# Antibody Fv variants against a Paracoccaceae gene transfer agent family protein

Target, a gene transfer agent family protein from Paracoccaceae: MVNAYRGEVAIDVNGETQVMRLTLGALASLEARLESGSLVALVSRFEEGSFRAADLAVLISAGLGMEEDEVLRAEFGGGPMAAARAAAQLLKVTFALPEAEESQ

Starting Fv, numbered sequentially along each chain: VH: QVQLVQSGAEVKKPGSSVKVSCKASGYTFTRYAIHWVRQAPGQGLEWIGWINPEFGYTEYNEKFKGKATITADESTNTAYMELSSLRSEDTAVYYCARIVYGPKESYWGQGTLVTVSS VL: DIQMTQSPSTLSASVGDRVTITCRSSQSLKVLILPAMLEWYQQKPGKAPKLLIYKVSNLGSGVPARFSGSGSGTEFTLTISSLQPDDFATYYCFQLRFIPNTFGQGTKVEVK

The two are predicted to dock like this:
Amino acid sequence: MVNAYRGEVAIDVNGETQVMRLTLGALASLEARLESGSLVALVSRFEEGSFRAADLAVLISAGLGMEEDEVLRAEFGGGPMAAARAAAQLLKVTFALPEAEESQ
Amino acid sequence: QVQLVQSGAEVKKPGSSVKVSCKASGYTFTRYAIHWVRQAPGQGLEWIGWINPEFGYTEYNEKFKGKATITADESTNTAYMELSSLRSEDTAVYYCARIVYGPKESYWGQGTLVTVSS
Amino acid sequence: DIQMTQSPSTLSASVGDRVTITCRSSQSLKVLILPAMLEWYQQKPGKAPKLLIYKVSNLGSGVPARFSGSGSGTEFTLTISSLQPDDFATYYCFQLRFIPNTFGQGTKVEVK
Repeated sequence: MVNAYRGEVAIDVNGETQVMRLTLGALASLEARLESGSLVALVSRFEEGSFRAADLAVLISAGLGMEEDEVLRAEFGGGPMAAARAAAQLLKVTFALPEAEESQ
Repeated sequence: QVQLVQSGAEVKKPGSSVKVSCKASGYTFTRYAIHWVRQAPGQGLEWIGWINPEFGYTEYNEKFKGKATITADESTNTAYMELSSLRSEDTAVYYCARIVYGPKESYWGQGTLVTVSS
Repeated sequence: DIQMTQSPSTLSASVGDRVTITCRSSQSLKVLILPAMLEWYQQKPGKAPKLLIYKVSNLGSGVPARFSGSGSGTEFTLTISSLQPDDFATYYCFQLRFIPNTFGQGTKVEVK
């Protein structure tokens, strides 16, 4: 069971439901994997709708703790659109949390 | 050069639907979202939604859910917006735009006037 | 939804005047490490909007230096240091931090 209050988002990967989460550690690891485009640019692409398949792979990898090449080979329940929706939701719940009230 | 060319003006009766096209050229169509924005006569700009053409993924202003349907066809580099159950208050100029936060340019179609009258 | 409220709604000015337009968001557009995603657009009658300012304070391509933007968090300002005849138009702020993306209601700058 996922809890959006804790920044969790469900995603079906290779026939199994998994839970994504961007902790401070995951964010630090994500920043280390990105080239000079930075984490800020990645998030901005999701918010403006210009994200690409590579951006999904990076974000889902960080959210699950899977290797990026594993993510690129994986089968997602609901296909690439479902993966995109889950990745977008992961960012929404992660970066909306600074509010004291419900952030969903 | 980046260009967005929209379909021509439409005059529609209440209750009908309209599909506005936005043909993109001068860039890789799937790399950027296409935004849709409307402007009723004498009124301000109002964001409708965007589509990511690579995935067909859309986000909408809640006001337009059920009214507007945004799609894209990457084989023709064309985005579409369909408005259903048209009413007189849907009369507006509808723009498509490639809006990118960052370096600094936005590209807009010329606008499509949709007039809904009996 | 984030409301973007501009003031004034209409502004009468003369060539040479310093013009200031404000835009206030209903909540902060800066979140953690993420910068405010705020733009300013200029629109003339019958024309599509034209980008003036991106990332709060950066001039868009080909935009004259008399335009400047500033602000933080919830309050943002567009300034025209010395109004020119070409600057009589309607100005909109636009936020892209949150979905739905939202425009301010607009500020019409007209001849005094």

All structures and binding effects here are computed, not measured, and may be mistaken.

## VL R97→K

VL R97→K, in CDR-L3, weakens predicted binding. The arginine lies against target E47 and forms a salt bridge with it, whereas the lysine variant cannot be placed reliably. Since the charge is preserved, arginine's longer reach or broad guanidinium group may be what matters.

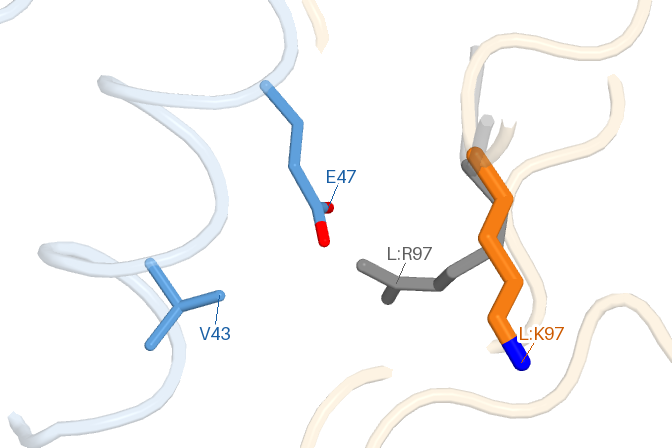
VL R97→K overlaid on the earlier pose near target V43 and E47, with the old side chain gray, the new one orange and target residues blue. In every panel, a dashed line is a polar contact in that particular model; only those that persist from model to model count as bonds in the text.

## VL V31→T

The predicted effect of VL V31→T is negative. This CDR-L1 valine touches target F95, and with threonine the binding mode becomes uncertain. The side chains are similar in shape, so a hydroxyl probably suits the aromatic neighbor less well than a methyl.

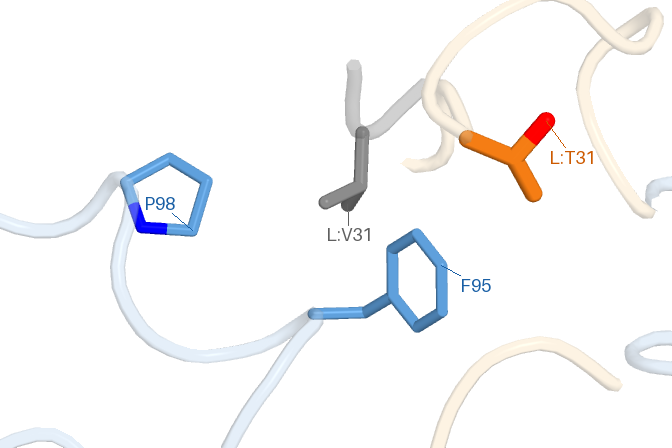
VL V31→T overlaid on the earlier pose, with target F95 and P98.

## VH Y57→G

VH Y57→G is inferior by the score. The CDR-H2 tyrosine rests against target F51 and R85, while the glycine variant has no dependable placement. Removing the side chain likely sacrifices that packing and may loosen the loop.

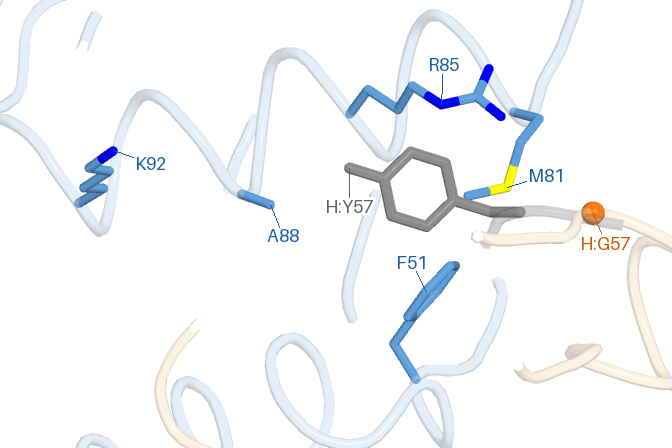
VH Y57→G with target F51, M81, R85, A88 and K92.

## VL I33→F

VL I33→F leaves predicted binding about the same. In CDR-L1, isoleucine contacts target L39, and phenylalanine extends to V40 and F95 as well. The wider contact brings no clear benefit, and isoleucine stays.

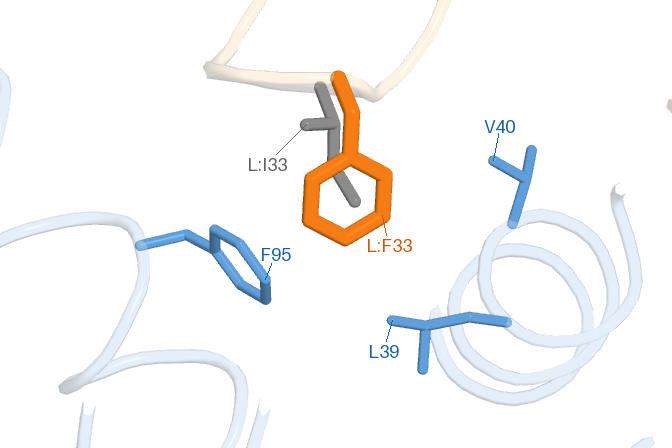
VL I33→F with target L39, V40 and F95.

## VH N52→F

With VH N52→F, the modelled interaction gets weaker. The CDR-H2 asparagine nestles against target G49 and F51 and hydrogen-bonds to their backbone. The variant's position on the target is unresolved, plausibly because phenylalanine is bulkier and cannot make those bonds.

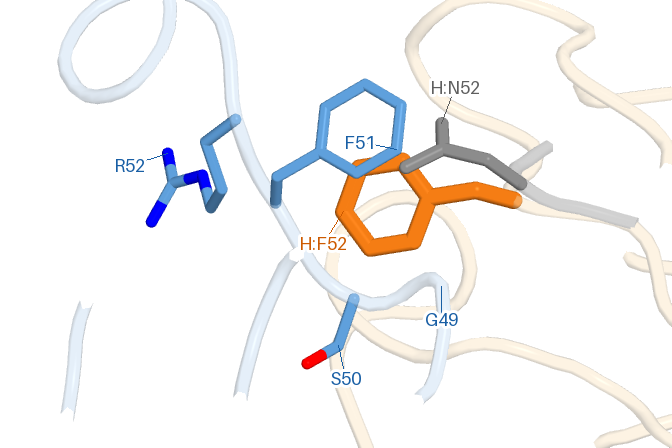
VH N52→F overlaid on the earlier pose, with target G49, S50, F51 and R52.

## VL L32→M

The predicted effect of VL L32→M is neutral. Both side chains touch target F95 from CDR-L1, suggesting that either nonpolar shape serves. Leucine is retained.

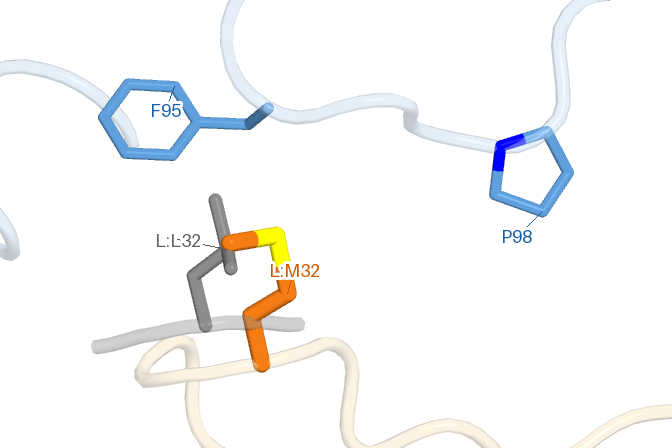
VL L32→M with target F95 and P98.

## VH E54→W

VH E54→W brings a predicted loss. The CDR-H2 glutamate only grazes target F51, R52 and A53, yet the tryptophan variant yields no trustworthy complex. Such light contacts explain little, though added bulk or lost negative charge near target R52 could contribute.

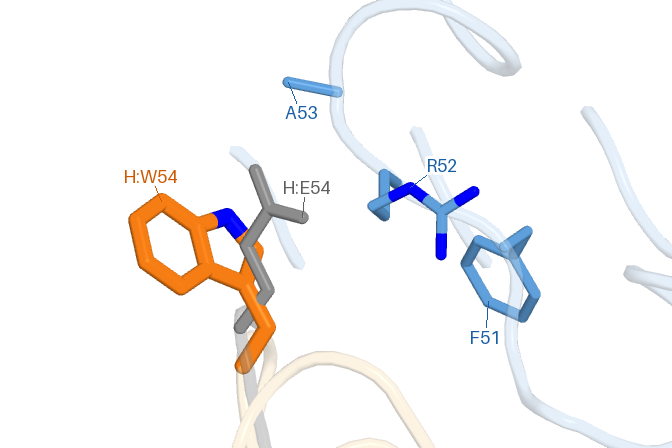
VH E54→W with target F51, R52 and A53.

## VH R31→D + VH Y57→M

Predicted binding is stronger with VH R31→D + VH Y57→M, and this variant becomes the working design. In CDR-H1, R31 presses a positive charge against target R52. Aspartate removes that like-charge pairing while only brushing target S50 and R52. In CDR-H2, methionine keeps the tyrosine's contacts with target F51 and R85 and adds A84. VH A33 also gains a backbone hydrogen bond to target S50.

Relief of repulsion and the fit of a flexible nonpolar side chain are both plausible causes, but neither mutation is tested alone.

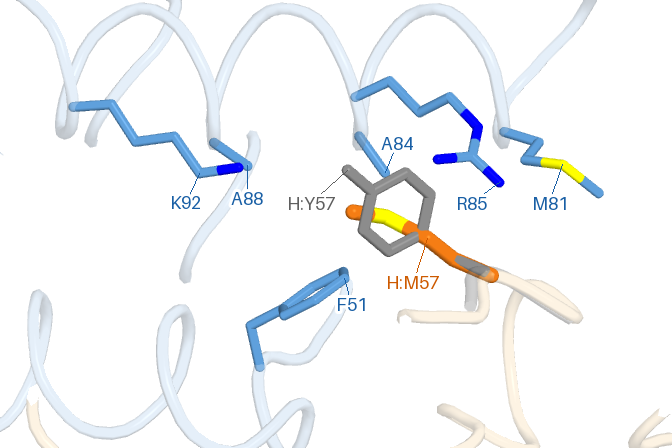
VH Y57→M with target F51, M81, A84, R85, A88 and K92.

## VL F98→Y

VL F98→Y scores about level with the working design. The CDR-L3 phenylalanine lies against target P98, which tyrosine scarcely reaches. That contact appears to matter little, and the mutation is not adopted.

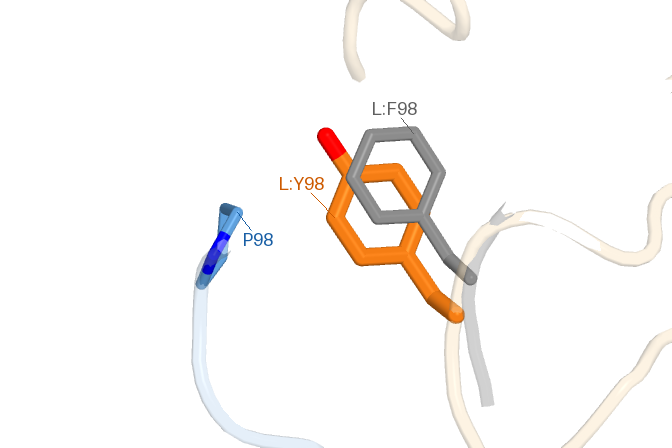
VL F98→Y with target P98.

## VH M57→Q + VL V31→F

VH M57→Q + VL V31→F produces a large predicted loss. In the working design, VH M57 meets target F51, A84 and R85, and VL V31 touches target L97. The variant has no reliable binding mode. Glutamine may be too polar for its site and phenylalanine too large for its own, but their effects cannot be separated.

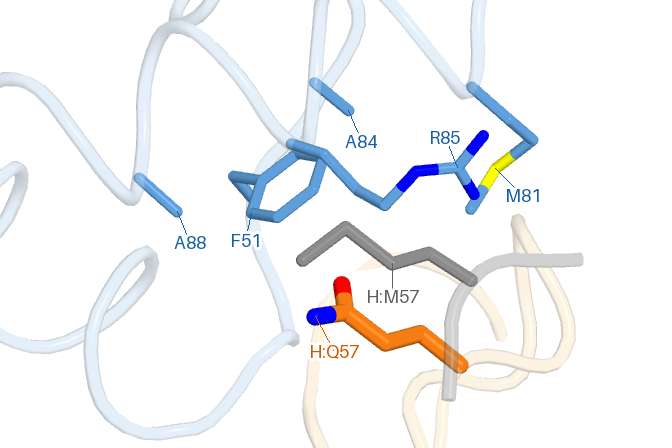
VH M57→Q with target F51, M81, A84, R85 and A88.

## VH V100→T

The modelled interaction is essentially unchanged by VH V100→T. Both residues sit against target E48 from CDR-H3. A hydroxyl seems tolerable beside this charged neighbor, unlike at VL 31, but valine remains.

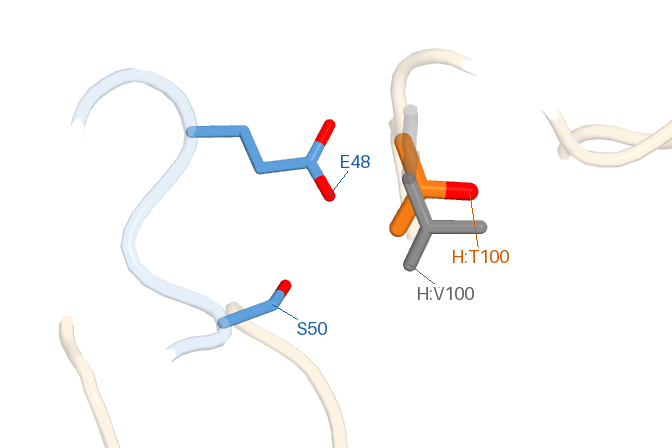
VH V100→T with target E48 and S50.

## VH D31→E

VH D31→E makes little difference to predicted binding. The longer glutamate lies against target R52, where aspartate only skims S50 and R52. Either acid appears acceptable near the arginine, and aspartate is kept.

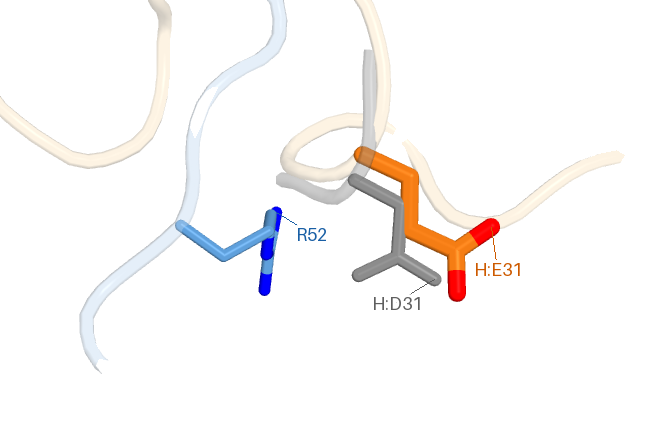
VH D31→E with target R52.

## VH T58→D

VH T58→D gives neither a clear predicted gain nor a loss. The CDR-H2 threonine hardly contacts target R85, whereas aspartate forms a salt bridge and a backbone hydrogen bond with it. The cost of stripping water from the charges may offset these bonds. Threonine stays.

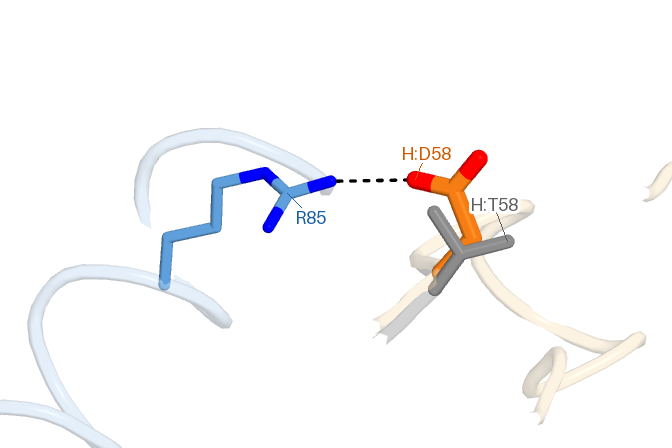
VH T58→D with target R85.

## VL M37→K

VL M37→K is superior by the score and joins the working design. The CDR-L1 methionine touches target S44, while lysine forms salt bridges with target E47 and E48. VH D31 also settles against target R52. A long, positive side chain probably complements this acidic end of the target helix better than a neutral one.

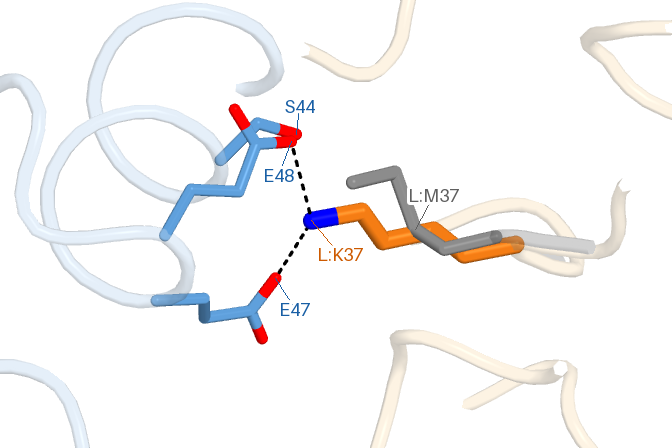
VL M37→K with target S44, E47 and E48.

## VH G102→Y

A predicted gain follows from VH G102→Y, which is carried forward. The CDR-H3 glycine has no consistent target contact, but tyrosine covers target V40, A41 and S44. VH H35 also comes into contact with target E48. The ring likely fills unused space over these small helical side chains.

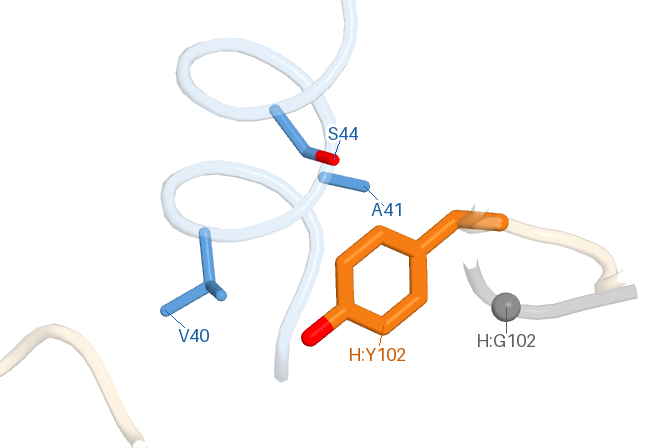
VH G102→Y with target V40, A41 and S44.

## VH Y32→F

Predicted binding holds steady with VH Y32→F. Either CDR-H1 ring makes only marginal contact with target S50, so the hydroxyl seems unimportant. The working design keeps tyrosine.

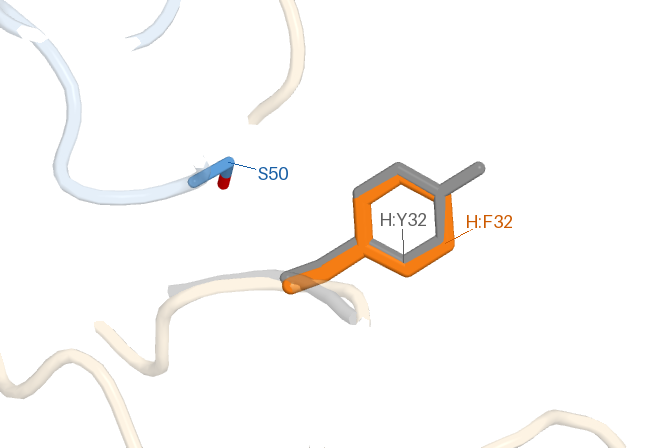
VH Y32→F with target S50.

## VL I33→F

VL I33→F, now made in the updated working design, again has a neutral predicted effect. Isoleucine here contacts target F95, and phenylalanine adds L39 and V40. The extra contact still offers no evident advantage and is not kept.

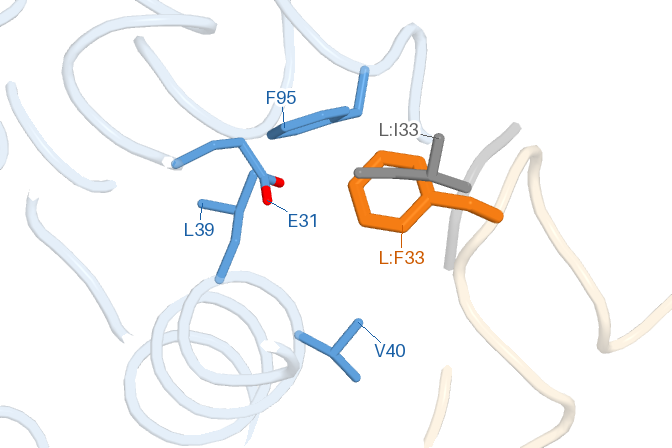
VL I33→F with target E31, L39, V40 and F95.

## Final design and target preferences

The best design carries VH R31→D + VH Y57→M + VH G102→Y + VL M37→K. Its predicted binding is much stronger than that of the starting Fv, with moderate confidence in the modelled interface.

Final sequence: VH: QVQLVQSGAEVKKPGSSVKVSCKASGYTFTDYAIHWVRQAPGQGLEWIGWINPEFGMTEYNEKFKGKATITADESTNTAYMELSSLRSEDTAVYYCARIVYYPKESYWGQGTLVTVSS VL: DIQMTQSPSTLSASVGDRVTITCRSSQSLKVLILPAKLEWYQQKPGKAPKLLIYKVSNLGSGVPARFSGSGSGTEFTLTISSLQPDDFATYYCFQLRFIPNTFGQGTKVEVK

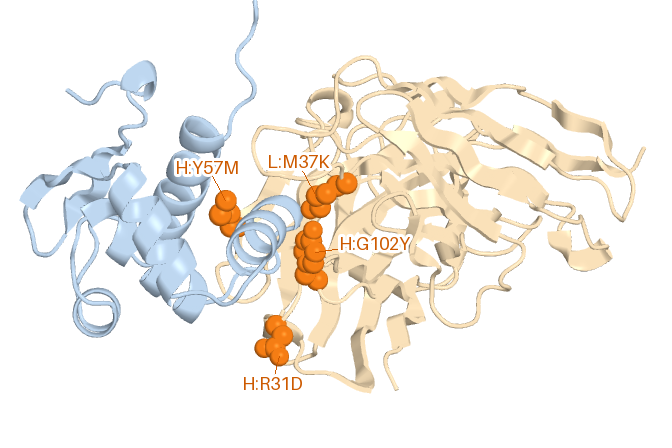
The final complex, with the target pale blue, the binder pale orange and side chains that differ from the start as orange spheres.

The predictions favor positive charge facing target E47. VL R97 and VL K37 both form salt bridges with it in the final model, and K37 also hydrogen-bonds to target S44. Near target R52 they favor acids, with VH D31 and VH E54 both forming salt bridges.

Between these charged sites, the backbone of target E47 to F51 accepts polar partners, including VH H35, W50 and especially the compact N52. Target F51 and its surroundings take hydrophobic side chains at VH F55 and M57. Nonpolar VL residues 31 to 35 cover target V40, V43, F95 and L97, and the aromatic VH Y102 spans target V40, A41 and S44.

The predictions argue against lysine at VL 97, threonine at VL 31, glycine at VH 57, phenylalanine at VH 52 and tryptophan at VH 54, as well as glutamine at VH 57 combined with phenylalanine at VL 31. Added contact alone is not enough: neither a ring at VL 33 nor a salt bridge from VH 58 clearly strengthens predicted binding.